Side-chain swaps in a minibinder against a DUF4258 domain-containing protein

The target is a DUF4258 domain-containing protein from the Patescibacteria group.

Target sequence: MTSPNIKTLPTPENTIWTQHSHFKLKQYQLSKSRVLRIIRHPERIESGIAPQTLAAMQRVGYKRPSEIWVMWQNIITNQSNRKIKIISTWRYPGISPINQPPPIPDDVLEIIREQI

Starting binder: MSEEEIQEEEMRLARRFARAIAEGNEPEVKKGKREVREMLRELEAKGKEKAVKRLLAILLVELN

Backbone model:
Amino acid sequence: MTSPNIKTLPTPENTIWTQHSHFKLKQYQLSKSRVLRIIRHPERIESGIAPQTLAAMQRVGYKRPSEIWVMWQNIITNQSNRKIKIISTWRYPGISPINQPPPIPDDVLEIIREQI
Amino acid sequence: MSEEEIQEEEMRLARRFARAIAEGNEPEVKKGKREVREMLRELEAKGKEKAVKRLLAILLVELN
Repeated sequence: MTSPNIKTLPTPENTIWTQHSHFKLKQYQLSKSRVLRIIRHPERIESGIAPQTLAAMQRVGYKRPSEIWVMWQNIITNQSNRKIKIISTWRYPGISPINQPPPIPDDVLEIIREQI
Repeated sequence: MSEEEIQEEEMRLARRFARAIAEGNEPEVKKGKREVREMLRELEAKGKEKAVKRLLAILLVELN
């Protein structure tokens, strides 16, 4: 079985940003281009926490290392166009363990708890 | 219930809830909120932290 690597490379035109992901870009002071670069050149790529999602990261900083994460879905539209839907993005303080689920921070998940 | 069965139930519940919201079916939206809260409480009581996070992530996907 091949790895769950991305077969669709993101462009500004094929990427869908949810209202939640826009909020996270602002909250974590990330640009769209920075997040898409992670998808193109991941240091680590994992299955996402939700089924049929992917998560990837790049490490930043060496003195106080941290990670930038993105979780996304590959979508095929009604017209067979391939799109990438950005579900969320965040910064993780430190170095997350290898072969464990992406370290989704509580603030990402808390927004959903407030809606139910 | 196996982990796979829990995930299937999480997906079924989340999709039904999302459909109710998209259709503006207020009684079904209220029912969906109760069902999600109940499932979260049950999973938390059983110490199934992975399943709790997965349900929340599934909802993030389905509601956005």

All structures and binding changes below are computational predictions, not measurements.

1. The binder receives aspartate in place of Glu44, methionine in place of Ile58 and isoleucine in place of Leu59, which here lowers predicted binding. Glu44, in helix 2, forms a salt bridge with the target's Arg113 that the shorter aspartate fails to keep. In helix 3, Met58 retains the target's Pro51 but loses Ala50, while Ile59 still meets its Ile112. Either loss could matter, and the starting binder remains the working design.

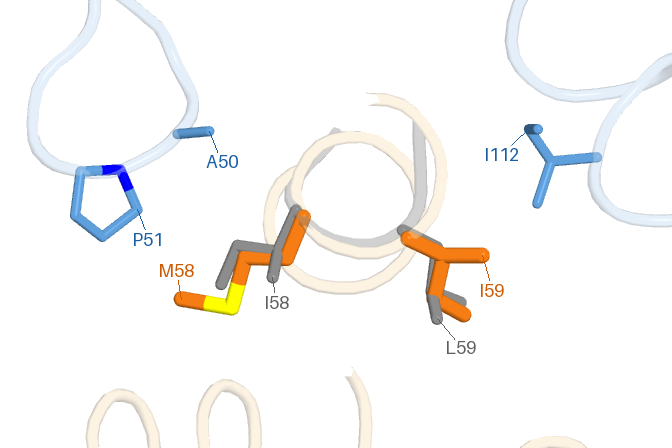
Methionine in place of Ile58 and isoleucine in place of Leu59 near the target's Ala50, Pro51 and Ile112, with old side chains gray, new ones orange and target residues blue. Each close-up shows one of several predicted models, with close polar atoms joined by dashes; the discussion ignores those that don't recur across predictions.

2. In the mutant with lysine in place of Arg16, aspartate in place of Glu42 and phenylalanine in place of Leu56, the binder's modelled hold is about unchanged. Positions 16 and 42 make no lasting target contact before or after. Phe56 lies against the target's Leu109, Ile112 and Arg113 just as leucine does, so the ring appears tolerated but unrewarded. The swaps are not kept.

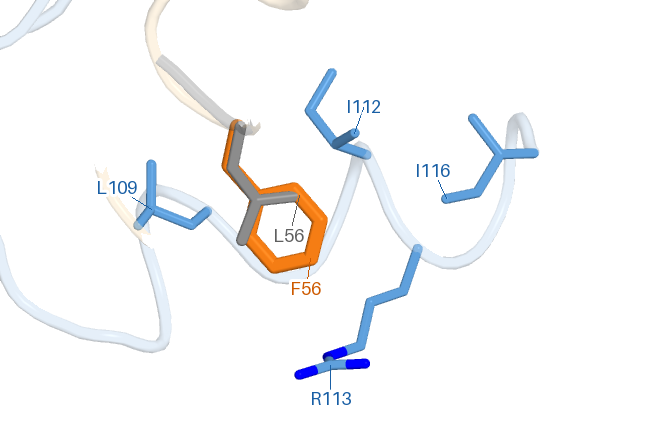
Phenylalanine in place of Leu56, with the target's Leu109, Ile112 and Arg113.

3. Applied to this binder, isoleucine in place of Met11, phenylalanine in place of Leu56 and tyrosine in place of Leu60 are predicted to be detrimental. Ile11 and Phe56 keep their partners. Tyr60 leaves the target's His20, hydrogen-bonds to its Ile87 backbone and reaches Val108 and Ile111. Elsewhere, binder Phe17 and Arg37 lose the target's Ile116, suggesting that the larger ring shifts the fit. The mutant is dropped.

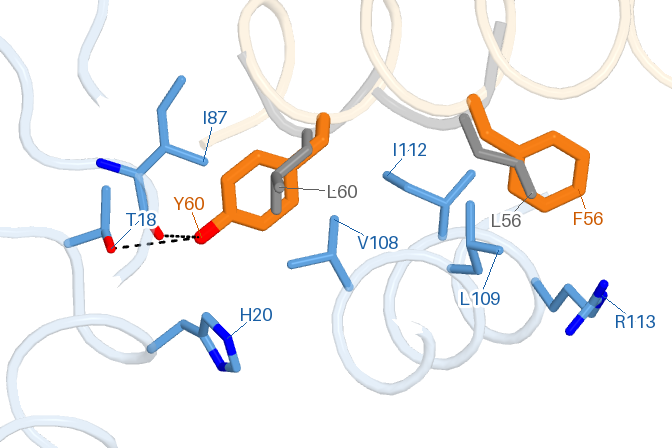
Tyrosine in place of Leu60 and phenylalanine in place of Leu56, with the target's His20, Ile87 and Ile112.

4. Here aspartate in place of Arg41, alanine in place of both Val52 and Leu56, and methionine in place of Ala57 raise predicted binding. Asp41 forms a salt bridge with the target's Arg113, where arginine made no stable contact. Long, flexible Met57 keeps the target's Ile49 and trades Ala50 for Met71, Ile104 and Val108. Both alanines touch the target's Leu109, and binder Lys53 now pairs with its Asp106. Complementary charges and fuller hydrophobic packing plausibly help, though no swap is isolated. This becomes the working design.

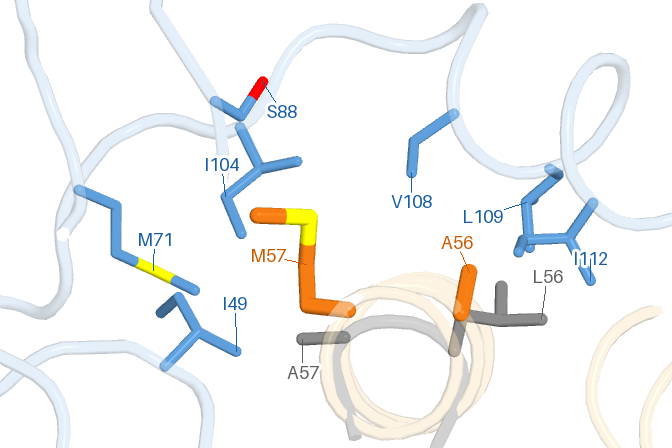
Methionine in place of Ala57 and alanine in place of Leu56, with the target's Ile49, Met71, Ile104 and Val108.

5. With isoleucine in place of Val36 and glutamate in place of Lys50, the binder's computed hold is stronger. Position 36, in helix 2, still meets the target's terminal Ile116, and the extra carbon may improve that hydrophobic fit. Glu50 gives up lysine's glancing contact with the target's Gln100. The contacts do not reveal which swap helps, and both are carried forward.

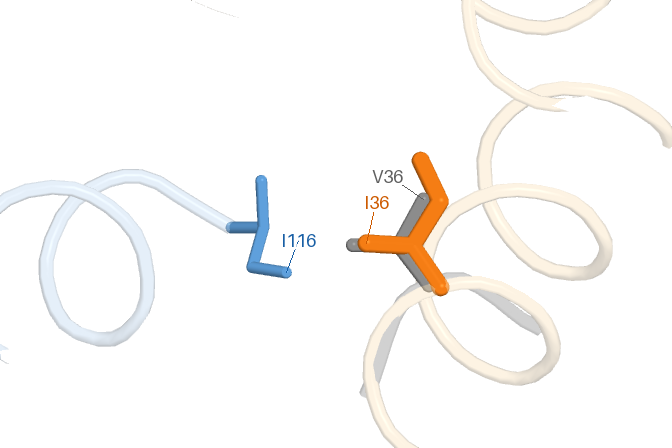
Isoleucine in place of Val36, with the target's Ile116.

6. Applied to the working design, asparagine in place of both Lys33 and Glu44 is predicted to be strongly detrimental. Asn33 loses lysine's contact with the target's Ile116, and neutral Asn44 loses the salt bridge to its Arg113. Binder Leu40 and Asp41 also let go of that arginine, so helix 2 appears to loosen broadly. Neither swap is kept.

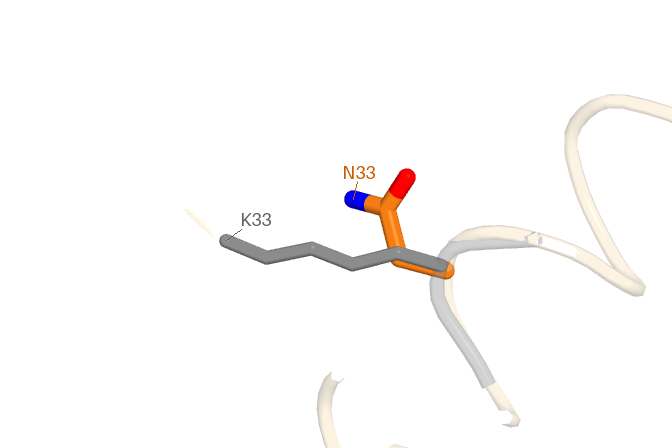
Asparagine in place of Lys33, with the old binder laid onto the new pose and no target residue near enough to draw.

7. Here alanine in place of Lys33, lysine in place of Arg54, isoleucine in place of Ala56 and valine in place of Ile58 sharply lower predicted binding. Ala33 and Lys54 keep their partners, but Val58 loses the target's Pro51. Ile56 trades the target's Val108 for Leu109 and Arg113, while binder Leu40 and Asp41 lose that arginine. The branched side chain may push the helices out of position, though the swaps cannot be separated. The working design stands.

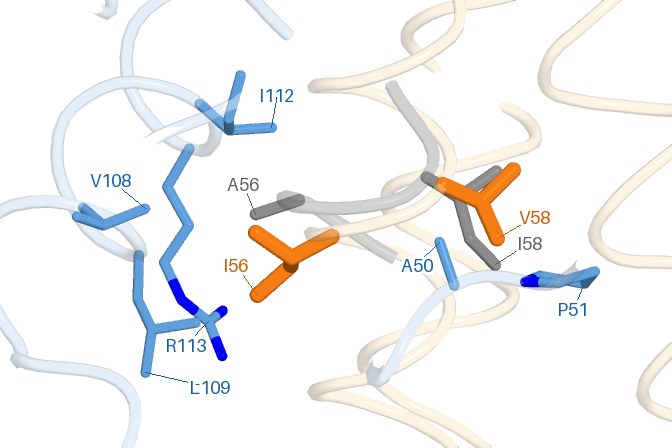
Isoleucine in place of Ala56 and valine in place of Ile58, with the target's Ala50, Pro51, Leu109 and Arg113.

8. In the mutant with glycine in place of Ala52 and histidine in place of Leu60, the modelled hold is much weaker. Lacking a methyl group, Gly52 only grazes the target's Leu109, and it may destabilize helix 3. His60 keeps the target's His20 and Ile112, but its polar ring probably suits this largely hydrophobic site less than leucine. Both swaps are discarded.

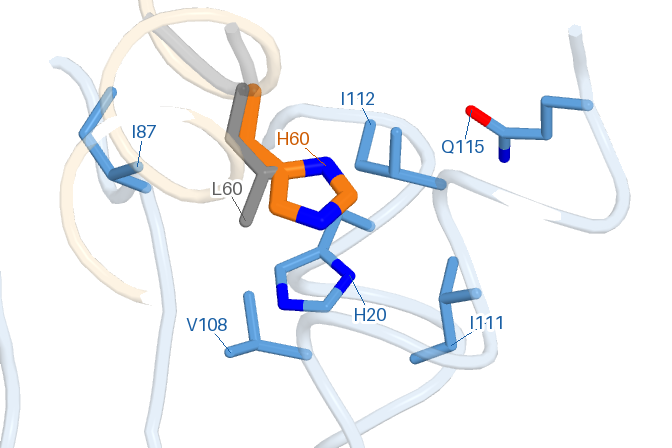
Histidine in place of Leu60, with the target's His20, Ile87 and Ile112.

9. Applied together, isoleucine in place of Phe17, valine in place of Leu40, arginine in place of Val61 and serine in place of Asn64 are predicted to be highly detrimental. The mutant cannot be placed reliably on the target, so its contacts are unknown. The original residues meet the target's Ile116, Arg113, Ile87, and Thr18 and Lys85, respectively. Burying a charge beside that Ile87 is one possible cause. Nothing is carried forward.

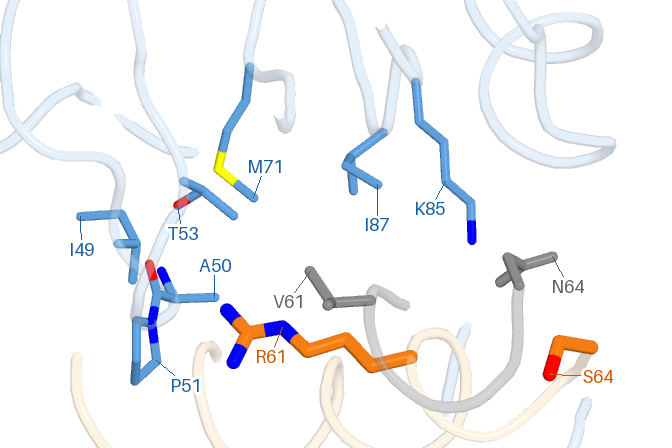
Arginine in place of Val61 and serine in place of Asn64, laid onto the earlier design's pose near the target's Lys85 and Ile87.

10. Here arginine in place of both Lys33 and Lys53 lowers predicted binding. Arg33 adds a hydrogen bond to the backbone of the target's Ile116, but binder Arg37 loses touch with that residue. Arg53 keeps the salt bridge to the target's Asp106 yet loses lysine's hydrogen bond to the Ile104 backbone. Preserving charge may therefore be insufficient, and both lysines stay.

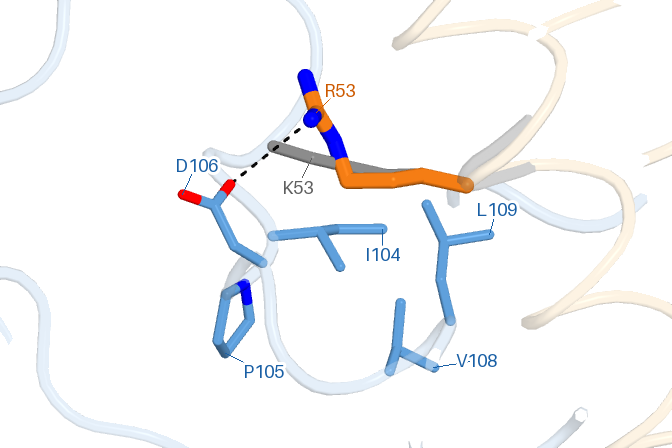
Arginine in place of Lys53, with the target's Ile104, Asp106 and Leu109.

11. With alanine in place of Glu8 and glutamate in place of Lys30, the binder's computed hold is essentially unchanged. These positions, in helices 1 and 2, have no persistent target contact in either form, which probably explains their tolerance of altered charge. The working design stays as it is.

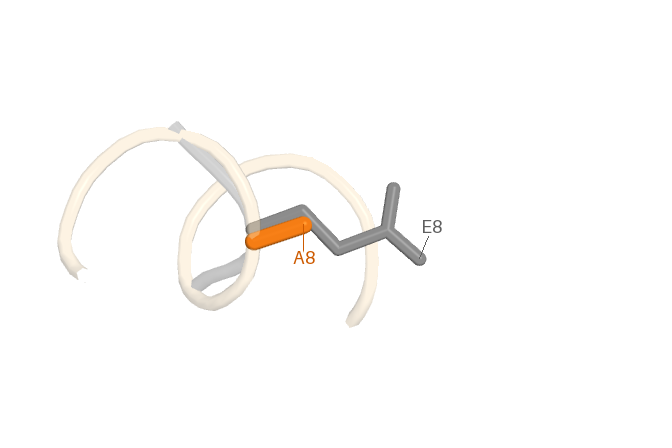
Alanine in place of Glu8, with no target residue near enough to draw.

12. Applied to this binder, alanine in place of both Glu8 and Lys31, with valine in place of Glu62, is predicted to be beneficial. None of these positions holds a target contact before or after, so the effect seems indirect. Binder Ala56, Leu60 and Leu63 gain the target's Leu109, Val108 and Gln115, respectively, while Phe17 loses its Ile116. Helix 3 may settle more closely. Since Ala8 also appears in the neutral mutant 11, the other swaps are likelier contributors. All three enter the working design.

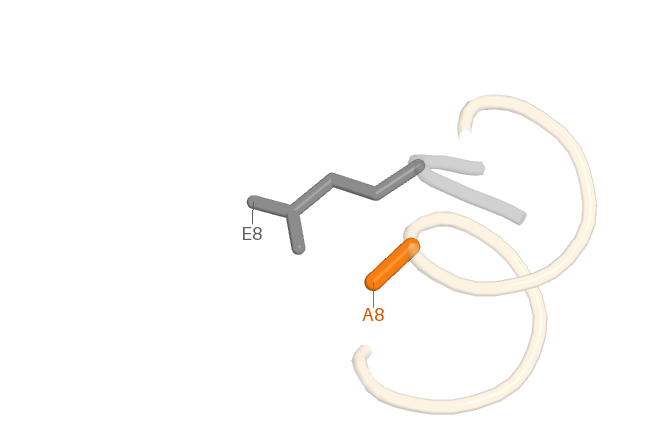
Alanine in place of Glu8, again without a target residue in drawing range.

13. Here lysine in place of Arg54 and valine in place of Leu60 keep predicted binding about steady. Lys54 still rests against the target's Ile49. Val60 retains the target's His20 and Ile112 but loses Val108, while binder Asn64 gains a hydrogen bond to the His20 backbone. A smaller aliphatic residue seems acceptable at position 60, but neither swap is adopted.

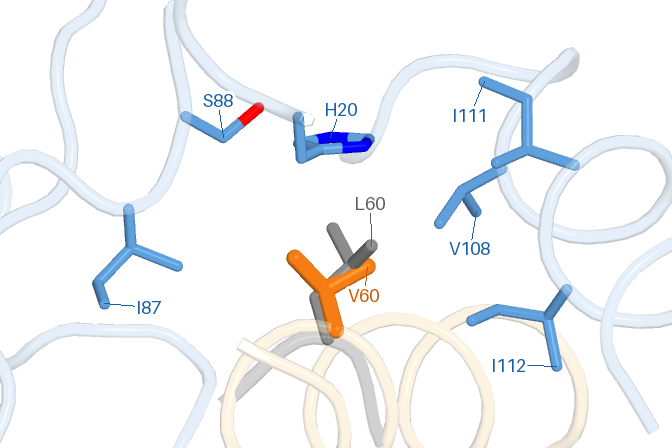
Valine in place of Leu60, with the target's His20, Val108 and Ile112.

14. In the mutant with tyrosine in place of Leu55 and leucine in place of Met57, the modelled hold is weaker. Position 55 makes no stable target contact either way. Leu57 keeps most of methionine's partners but misses the target's Trp90, suggesting that the longer, unbranched chain fills this pocket better. The mutant is set aside.

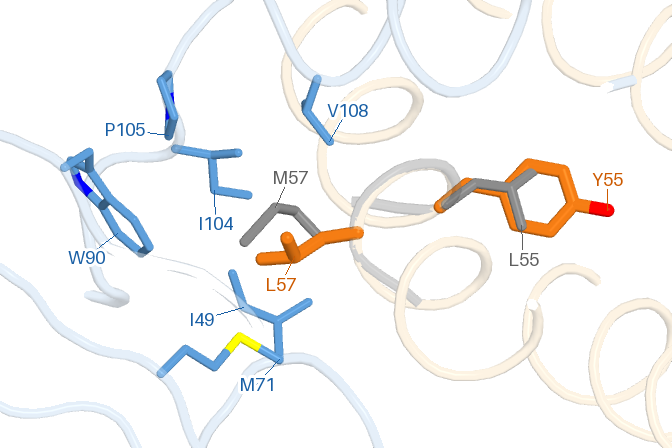
Leucine in place of Met57 and tyrosine in place of Leu55, with the target's Ile49, Met71 and Trp90.

15. Applied to the working design, serine in place of Asp41 and leucine in place of Val61 are predicted to be detrimental. Ser41 merely brushes the target's Arg113, whereas aspartate forms a salt bridge. Leu61 meets the target's Ala50 and Ile87 as valine does, so the lost charge pair is the more evident explanation. Neither swap is retained.

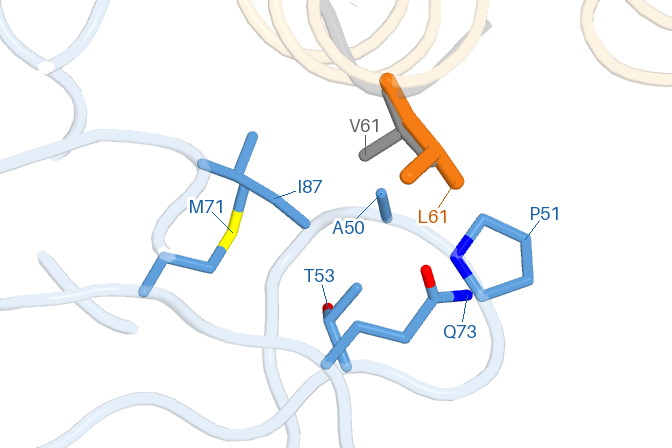
Leucine in place of Val61, with the target's Ala50 and Ile87.

16. Here lysine in place of Ala52 and isoleucine in place of Lys53 lower predicted binding. Lys52 still touches the target's Leu109. Ile53 loses the salt bridge to the target's Asp106, the hydrogen bond to its Ile104 backbone and contact with Val108. Moving the positive charge one position along apparently cannot replace these interactions, and the working design is unchanged.

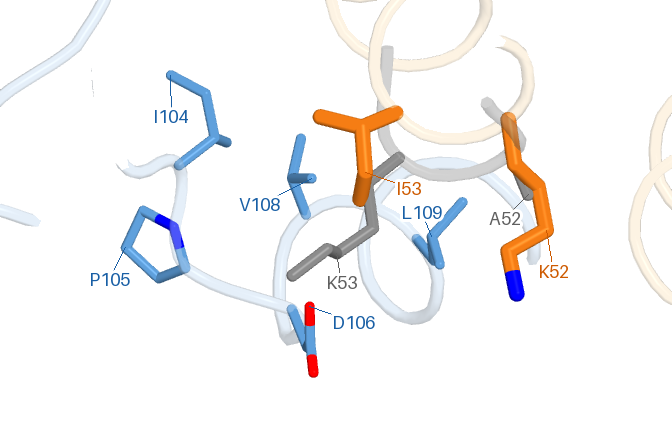
Isoleucine in place of Lys53 and lysine in place of Ala52, with the target's Ile104, Asp106 and Leu109.

The best design overall is mutant 12, which includes the swaps of mutants 4 and 5. It has a confidently modelled interface and is predicted to bind far better than the starting binder.

Final binder: MSEEEIQAEEMRLARRFARAIAEGNEPEVKAGKREIREMLDELEAKGKEEAAKRLAMILLVVLN

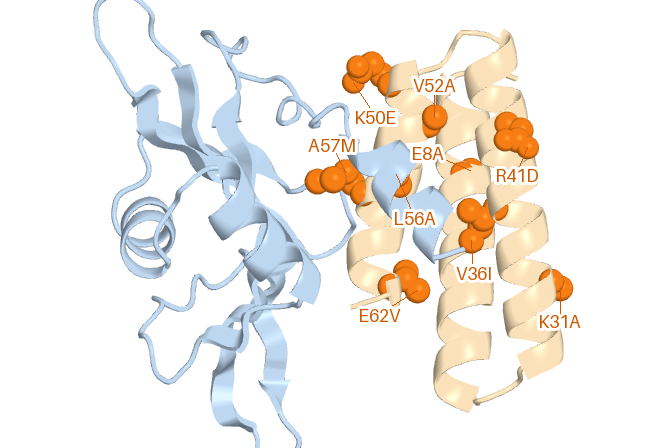
The final complex, with the target pale blue, the binder pale orange and side chains that differ from the start as orange spheres.

The predictions favor a binder whose helix 3 covers the target's hydrophobic surface: methionine at 57 reaching the target's Met71 and Trp90, leucine or valine at 60 against its Ile112, and valine at 61 against its Ile87. Alanines at 52 and 56 sit well beside the target's Leu109. Around this core, the preferred designs have lysine at 53 for the target's Asp106 and Ile104 backbone, aspartate at 41 and glutamate at 44 for its Arg113, and Lys33 and Ile36 against its Ile116. Because swaps come in groups, individual preferences remain inferences. On that evidence, the predictions disfavor removing those charge pairs, shortening Met57, putting glycine at 52, and placing a polar ring at 60 or arginine at 61.